Side-chain preferences of an antibody Fv modelled against a Flavobacteriaceae arsenate reductase

The target was an arsenate reductase from Flavobacteriaceae, or possibly one domain of that protein.

Target sequence: MIVIYQHPKCKAAKKCVKILETDFKQNQEVTYEGLDVTEEDLKRIIKILDCKPIDLIKLGHTIWKTLLRFIDFSDDELIKVMLHYPLIIKSPIVINGNKAVIGRPPELIKHII

The binder was an antibody Fv comprising the variable domains of a heavy chain (HC) and a light chain (LC).

Starting sequence: VH: EVQLQESGPSLVKPSQTLSLTCSVTGDSVSRRVWSWIRKFPGNKLEYMGYISSDGETNYHPSLKSRISITRDTSKNQYYLQLNSVTTEDTATYYCARNSQYYWGQGTSVTVSS VL: DIVLTQSPATLSVTPGDSVSLSCRASQSVPFLLHWYQQKSHESPRLLIKYADTRVSGIPSRFSGSGSGTDFTLSINSVETEDFGMYFCQQLGSPHSTFGGGTKLEIK

Predicted complex (target, then binder):
């Protein structure tokens, strides 16, 4: 089962789906989720991605640039930040079993299928 | 252990410039966000502003025309300059590492003729 | 600026009592709120960071709760060393502000 975490109207997520449909003959179901996830889900996503919480953050987002980057957050605190400001989370995040990528660029999904 | 120590004059005449130094040990002035906070008679606290790790500053709007926060990374110090002081600037001045539990001891400044 | 309103202004208690101190923000600061204790002639001491996280070395009788605009500092079984001033601080806007404080005093 492939799970795609995305913000609404995410163009990169649509490109990921197109690659799955055209370049890979997938028999697996694809499920879509929003990025207003639980703390447990976010920790699980980070573990599968094998990344740091900061790697999930859109550093170009206005709220990050004008406010949050000036506050010293630990990794656990950055997870809380993403729970309260989910729009700063990079989209899409594509999970296939125990493998995951941030689908930016969308072609990176090749590494998990 | 991080330690902060304020230094400067305890008495300043009206219309003069108040200049304070914060000496930092146990951490680098270039790595964190460093702030100035003052406590007025009557226990009112005012966040005056900060200097970030990039050297960017942000000031309380009511002080923006007369405040300057600077640093000298080679001395591991940062500074407060407050121009055109009045008796209303009489306060205890603290330097602090932003968002953390490290504060200086505070230095009492009286503005009086 | 985001105004923080602390209540009550003064709270008189006997050691052993449990108390709650309130901080209300004029706008949402989601969870970006700190609680400090300040005793006479001392610097502020950070107790609770980010609404609910007790700082290392702070006794477990202190706890924080709330989000958005309404925040509470709780002290279970007040000890004589706890008397003093308590302040909240918001970091949810570029111009950080403090509340007016609550004085915790012996009855």
């Amino acid at each position: 089962m492939i799970v795609i975490y995305q913000h609404p109207k995410c163009k990169a997520a649509k490109k990921c789906v197109k690659i799955l449909e055209t370049d890979f003959k997938q028999n697996q179901e694809v499920t879509y989720e929003g990025l207003d996830v639980t703390e447990e889900d976010l920790k699980r996503i980070i573990k599968i991605l094998d990344c740091k919480p900061i790697d999930l953050i859109k550093l170009g987002h206005t709220i990050w640039k004008t406010l949050l980057r000036f506050i010293d957050f630990s990794d656990d605190e950055l997870i809380k930040v993403m729970l309260h400001y989910p729009l700063i989370i990079k989209s899409p995040i594509v999970i296939n079993g125990n493998k995951a990528v941030i689908g930016r660029p969308p072609e990176l999904i090749k590494h998990i299928i | 252990e991080v330690q902060l120590q304020e230094s400067g004059p305890s008495l300043v005449k009206p219309s003069q410039t108040l200049s304070l130094t914060c000496s930092v040990t146990g951490d680098s002035v270039s790595r964190r966000v460093w702030s100035w906070i003052r406590k007025f008679p009557g226990n009112k606290l005012e966040y005056m502003g900060y200097i970030s790790s990039d050297g960017e500053t942000n000031y309380h709007p009511s002080l923006k025309s007369r405040i300057s926060i600077t640093r000298d990374t080679s001395k591991n110090q940062y500074y407060l300059q407050l121009n055109s002081v009045t008796t209303e600037d009489t306060a205890t001045y603290y330097c602090a590492r932003n968002s953390q539990y490290y504060w200086g001891q505070g230095t009492s400044v009286t503005v009086s003729s | 600026d985001i105004v923080l309103t602390q209540s009550p202004a003064t709270l008189s208690v006997t050691p052993g009592d449990s108390v709650s101190l309130s901080c209300r923000a004029s706008q949402s600061v989601p969870f970006l709120l700190h609680w400090y204790q300040q005793k006479s002639h001392e610097s502020p001491r950070l107790l609770i960071k980010y609404a609910d996280t007790r700082v290392s070395g702070i006794p477990s009788r202190f706890s924080g709760s709330g989000s958005g605009t309404d925040f509470t500092l709780s002290i279970n079984s007040v000890e004589t060393e706890d008397f003093g001033m308590y302040f909240c601080q918001q970091l949810g806007s570029p111009h950080s502000t403090f509340g007016g404080g609550t004085k915790l005093e012996i009855k």

The site on the target comprised helical residues Thr66 to Phe70, Glu77, Lys80, Val81 and His84, together with loop residues Ile71, Asp72, Phe73 and Tyr85. Below, binder residues are marked HC or LC, and unmarked residues belong to the target. Numbering is sequential along each chain and follows no antibody scheme.

All structures and binding outcomes were computed rather than measured. Each candidate was made from, and compared with, the best design at that point, termed the reference.

1. The first candidate carried LC p.Pro30Lys in CDR-L1, where the proline had packed against His84 and Tyr85. With this mutation, the predicted complex appeared more stable than that of the starting design. The lysine retained both contacts and added a hydrogen bond to the backbone of His84, which proline cannot donate and which probably accounted for the gain. This candidate became the reference.

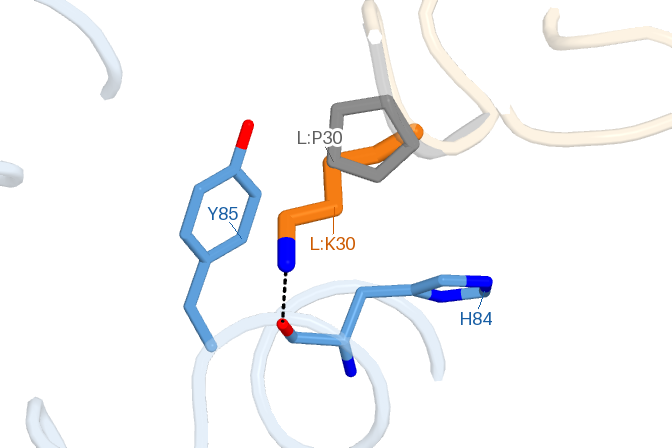
LC p.Pro30Lys beside His84 and Tyr85, with the old side chain in gray, the new one in orange and target residues in blue, as in all close-ups. Only one of the repeated predictions is pictured each time, with dashes for its possible hydrogen bonds; some don't hold up in repeat predictions, and the text doesn't count them.

2. HC p.Val33Thr replaced a CDR-H1 valine that rested against Phe70. In the model, the mutation seemed inconsequential for binding. The threonine formed a hydrogen bond to the Phe70 backbone in place of the packing contact, and HC Ser99 settled against Asp72. The polar gain may simply have offset the hydrophobic loss, and the valine was kept.

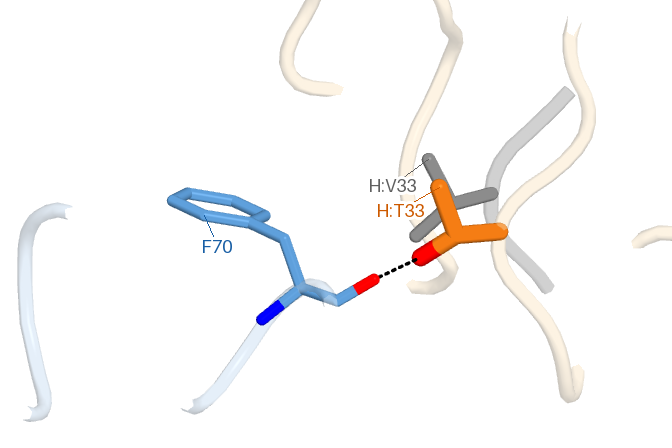
HC p.Val33Thr next to Phe70.

3. HC p.Tyr50Phe removed the hydroxyl from a CDR-H2 ring that also packed on Phe70. The predicted interaction gained strength over the reference. The phenylalanine still met Phe70, and LC Leu91 now packed on Ile71, although a salt bridge between HC Arg32 and Asp72 was lost. A wholly nonpolar ring presumably suited this hydrophobic patch better, and the mutation was carried forward.

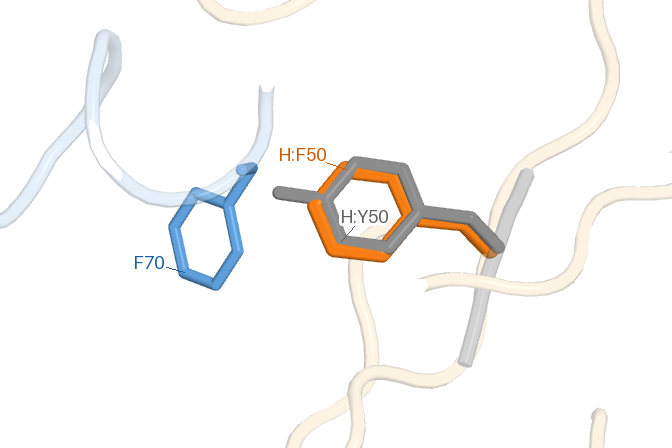
HC p.Tyr50Phe next to Phe70.

4. In CDR-H3, HC p.Ser99Arg lengthened a side chain that had only grazed Ile71 and Asp72. The resulting binder was expected to grip the target about as firmly as the reference. The arginine packed on Asp72, and the salt bridge from HC Arg32 to that residue returned. Ion pairing with Asp72 apparently offered little, perhaps because it barely repaid the cost of displacing water. The serine was retained.

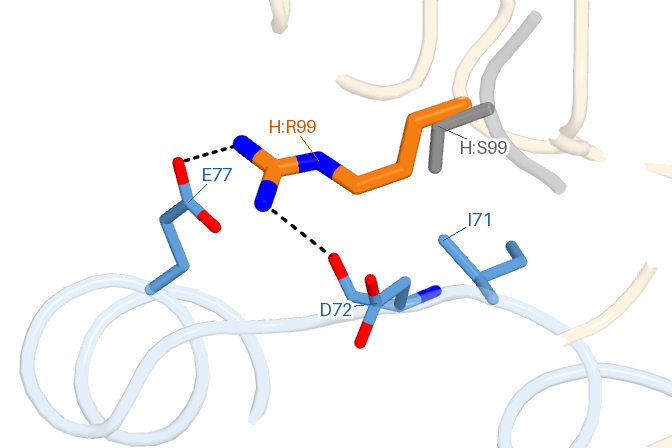
HC p.Ser99Arg with Ile71, Asp72 and Glu77.

5. LC p.Phe31Arg exchanged the CDR-L1 ring that lay against Lys80, Val81 and His84. Applied to the reference, it was predicted to disfavor binding strongly. No reliable pose emerged, so the new contacts could not be read. A positive charge would plausibly fit poorly against nonpolar Val81 and beside Lys80. The mutation was discarded.

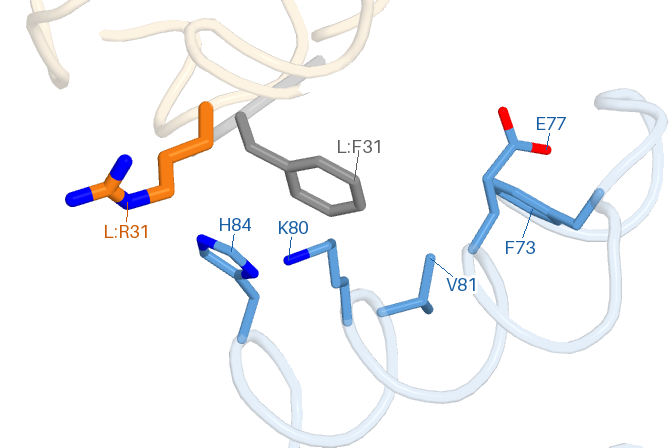
LC p.Phe31Arg with Phe73, Glu77, Lys80, Val81 and His84.

6. HC p.Ser99Asp placed an acid at the serine that brushed Ile71 and Asp72. The change left the binder's predicted affinity essentially unaltered. The aspartate made no lasting contact, while LC Tyr50 lost its hydrogen bond to the Asp72 backbone and LC Leu91 lost its packing on Ile71. These losses carried no evident cost, which suggested that neither contact was decisive. The reference stood.

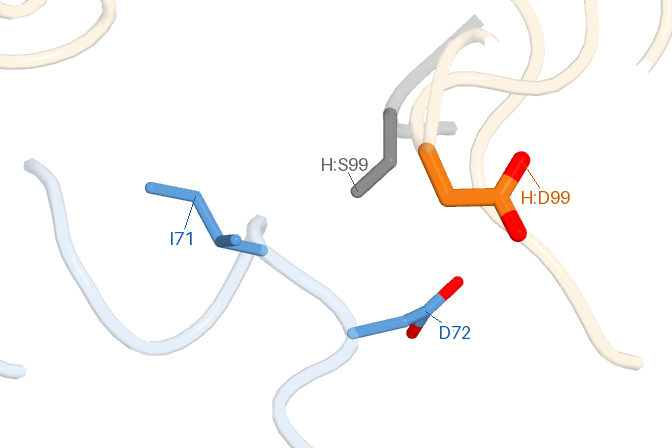
HC p.Ser99Asp with Ile71 and Asp72.

7. HC p.Phe50Gln was combined with LC p.Leu91Trp in CDR-L3, at residues that had packed on Phe70 and Ile71, respectively. Carrying both, the modelled complex appeared far less stable than the reference. Each new side chain still touched the same partner, so the contacts alone did not explain the decline. Glutamine may have been too polar for Phe70, or tryptophan too bulky beside Ile71, but their effects could not be separated. Neither was kept.

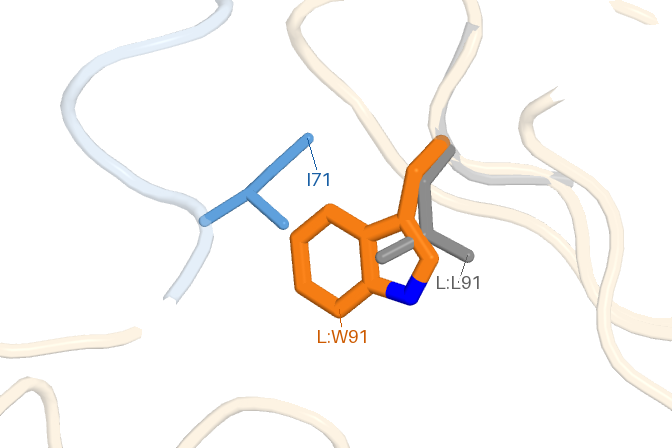
LC p.Leu91Trp next to Ile71.

8. LC p.Tyr50Asp was paired with LC p.Leu91Met. The CDR-L2 tyrosine had packed on Ile71, Phe73 and Glu77 and hydrogen-bonded to the Asp72 backbone, while the leucine had touched Ile71. Together, the mutations seemed highly unfavorable to predicted binding. The aspartate made a backbone hydrogen bond to Lys80 but brought its negative charge close to Glu77, on which LC Lys49 now packed. The methionine still met Ile71. Charge repulsion and loss of the ring were the likeliest causes, although a contribution from the methionine could not be excluded. Both mutations were dropped.

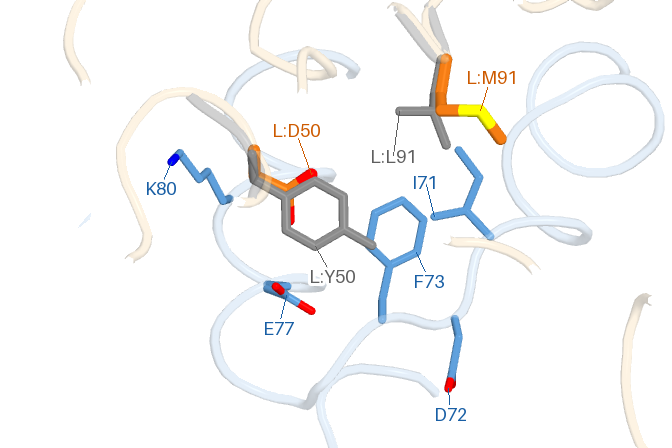
LC p.Tyr50Asp and LC p.Leu91Met with Ile71, Asp72, Phe73, Glu77 and Lys80.

9. HC p.Asn98Gly removed a CDR-H3 side chain in marginal contact with Phe70. The computed interaction kept roughly the strength of the reference. The glycine lay only lightly against Asp72, and the salt bridge between HC Arg32 and Asp72 reappeared, again without net benefit. The asparagine seemed to contribute little, but it remained in place.

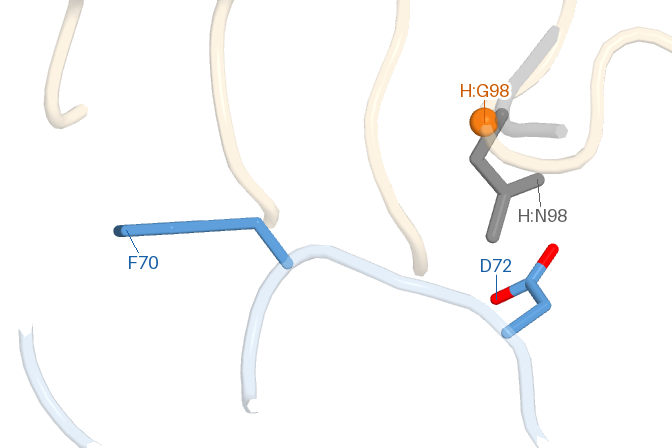
HC p.Asn98Gly with Phe70 and Asp72.

10. HC p.Arg32Leu, in CDR-H1, was introduced with LC p.Tyr50Phe. The arginine had only skimmed Asp72 in the reference, whereas the tyrosine had packed on Ile71, Phe73 and Glu77 and bonded to the Asp72 backbone. The pair yielded a binder predicted to grip the target more firmly. The leucine remained at the edge of Asp72, and the phenylalanine preserved the packing without the hydrogen bond. Having fewer polar groups to strip of water may have helped, though neither mutation could be credited alone. This candidate became the reference.

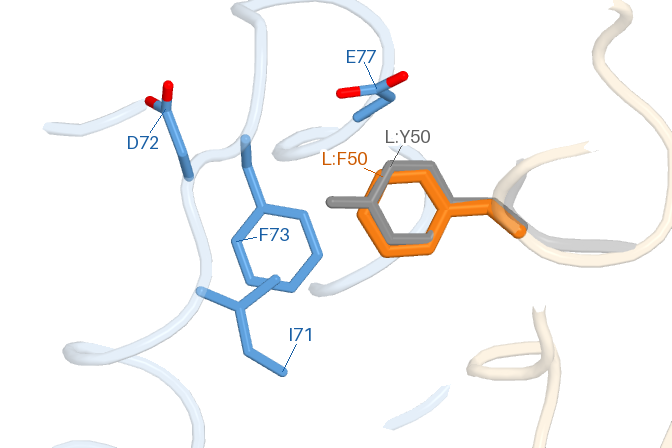
LC p.Tyr50Phe with Ile71, Asp72, Phe73 and Glu77.

11. HC p.Ser99Gly and LC p.Phe31Gly removed a serine that by then had no consistent target contact and the ring that covered Lys80, Val81 and His84. Applied to the reference, they strongly disfavored binding in the prediction. The complex could not be modelled with confidence. Since HC position 99 had tolerated other residues, loss of the ring was the more probable cause, although either glycine might also have loosened its loop. The candidate was set aside.

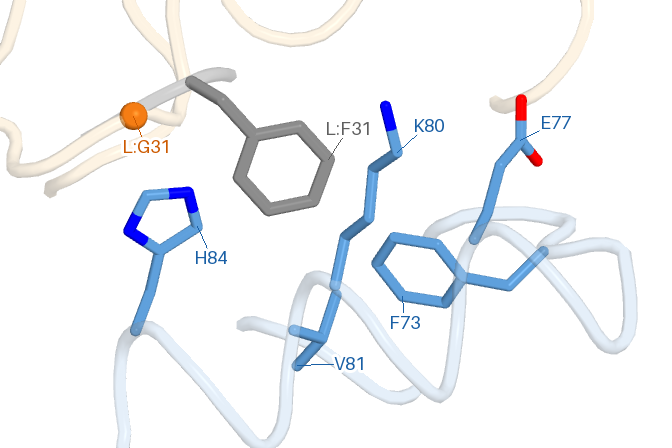
LC p.Phe31Gly with Phe73, Glu77, Lys80, Val81 and His84.

12. LC p.Leu32Trp enlarged a CDR-L1 side chain that packed on Phe73 and Tyr85. The change sharply decreased the binder's predicted affinity. No dependable binding geometry was obtained, so any explanation was tentative, but the rigid indole was probably too large for the space beside these aromatic residues. The leucine was kept.

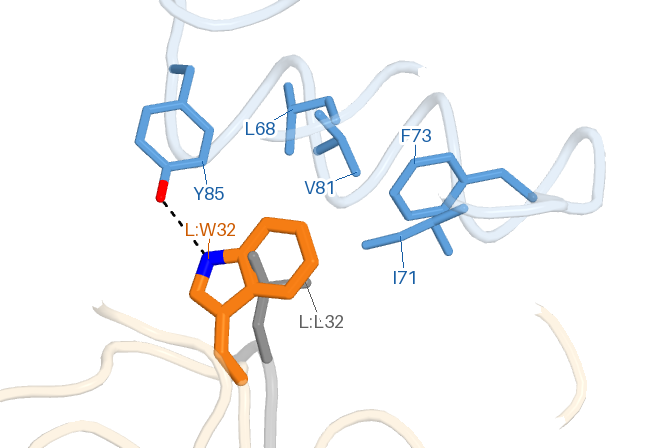
LC p.Leu32Trp with Leu68, Ile71, Phe73, Val81 and Tyr85.

13. LC p.Phe31Leu put an aliphatic side chain in place of the ring against Lys80, Val81 and His84. With it, the modelled complex appeared about as stable as the reference. The leucine reached the same residues, and LC Leu32 gained contact with Ile71. Read alongside the arginine and glycine candidates, this suggested that the position needed hydrophobic bulk but not necessarily aromaticity. The reference retained its phenylalanine.

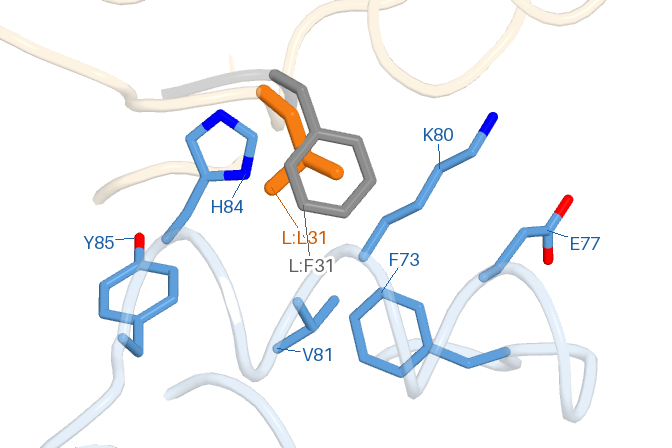
LC p.Phe31Leu with Phe73, Glu77, Lys80, Val81, His84 and Tyr85.

14. HC p.Asp54Glu was combined with HC p.Ser99Asn. The CDR-H2 aspartate had formed a salt bridge with Arg69, while the serine had no stable partner. The combination seemed to be of little consequence for predicted binding. The longer glutamate did not maintain contact with the target, whereas the asparagine packed on Asp72 and hydrogen-bonded to its backbone. Either the loss and gain cancelled or both were minor, and neither mutation was adopted.

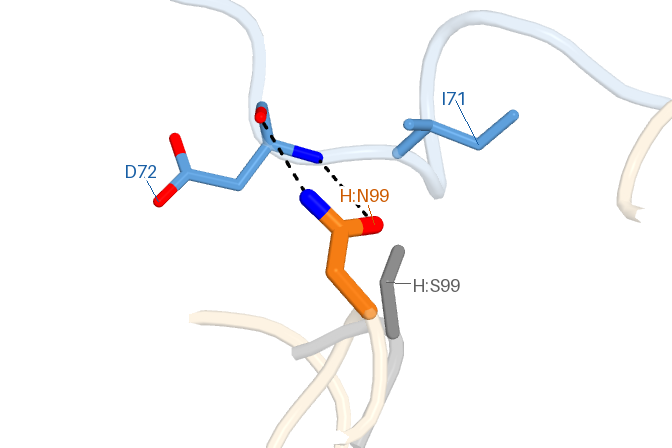
HC p.Ser99Asn with Ile71 and Asp72.

15. HC p.Leu32Gly and HC p.Glu56Ile replaced a leucine that scarcely reached Asp72 and a CDR-H2 glutamate that formed a salt bridge with Arg69. The modelled interaction held approximately the strength of the reference. The glycine had no persistent contact, and the isoleucine only brushed Arg69 and Phe70. Neither original side chain therefore appeared essential, possibly because HC Asp54 remained available to Arg69. The reference was unchanged.

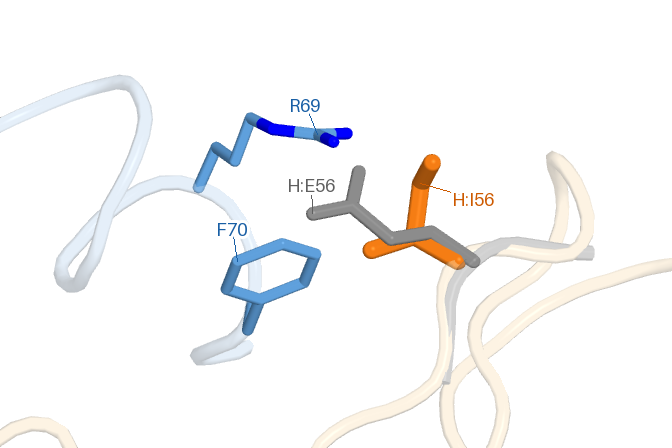
HC p.Glu56Ile with Arg69 and Phe70.

16. HC p.Asp54Ala removed the aspartate's salt bridge with Arg69. It yielded a binder expected to grip the target about as firmly as the reference. The alanine made no sustained contact. As with glutamate at this position, losing the bridge had no evident cost, perhaps because HC Glu56 could still pair with Arg69. The mutation was not carried forward.

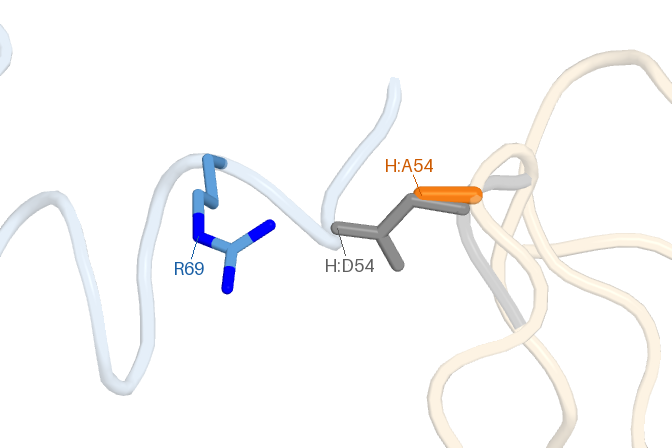
HC p.Asp54Ala next to Arg69.

The best design overall was candidate 10, which carried HC p.Arg32Leu, HC p.Tyr50Phe, LC p.Pro30Lys and LC p.Tyr50Phe. Its interface was modelled with confidence, and its predicted binding was far better than that of the starting design.

Final sequence: VH: EVQLQESGPSLVKPSQTLSLTCSVTGDSVSRLVWSWIRKFPGNKLEYMGFISSDGETNYHPSLKSRISITRDTSKNQYYLQLNSVTTEDTATYYCARNSQYYWGQGTSVTVSS VL: DIVLTQSPATLSVTPGDSVSLSCRASQSVKFLLHWYQQKSHESPRLLIKFADTRVSGIPSRFSGSGSGTDFTLSINSVETEDFGMYFCQQLGSPHSTFGGGTKLEIK

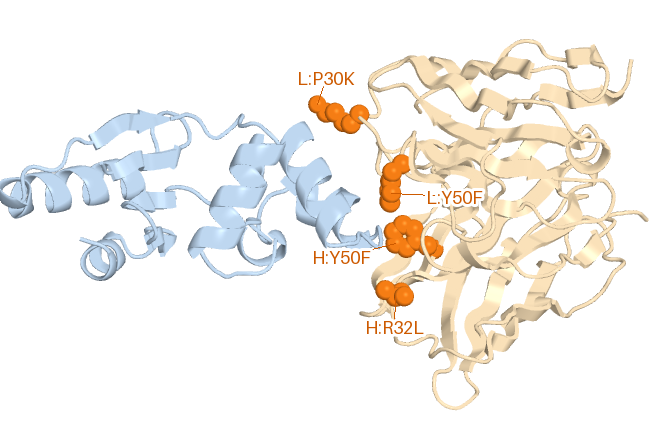
The final complex, with the target in pale blue, the binder in pale orange and the side chains that differ from the start as orange spheres.

Taken together, the predictions favored well-fitted hydrophobic packing on this target. Phenylalanine suited HC position 50 against Phe70, and it featured at LC position 50, against Ile71, Phe73 and Glu77, in the best design. LC position 31 accepted phenylalanine or leucine over Lys80, Val81 and His84. Leucine served at LC position 32 beside Phe73 and Tyr85, and at LC position 91 beside Ile71. At LC position 30, the models favored a lysine that both packed on His84 and Tyr85 and bonded to the His84 backbone.

Polar contacts with Arg69 and Asp72 seemed to matter less. Either HC Asp54 or HC Glu56 could be replaced, although they were never removed together, and added contacts with Asp72 brought no predicted gain. The salt bridges from LC Lys49 to Glu77 and from LC Asp52 to Lys80 were present in the final design but untested. The predictions argued most clearly against arginine at LC position 31 and tryptophan at LC position 32. On the weaker evidence of paired mutations, they also counselled against glycine at LC position 31, an acid at LC position 50 near Glu77, and the combination of glutamine at HC position 50 with tryptophan at LC position 91.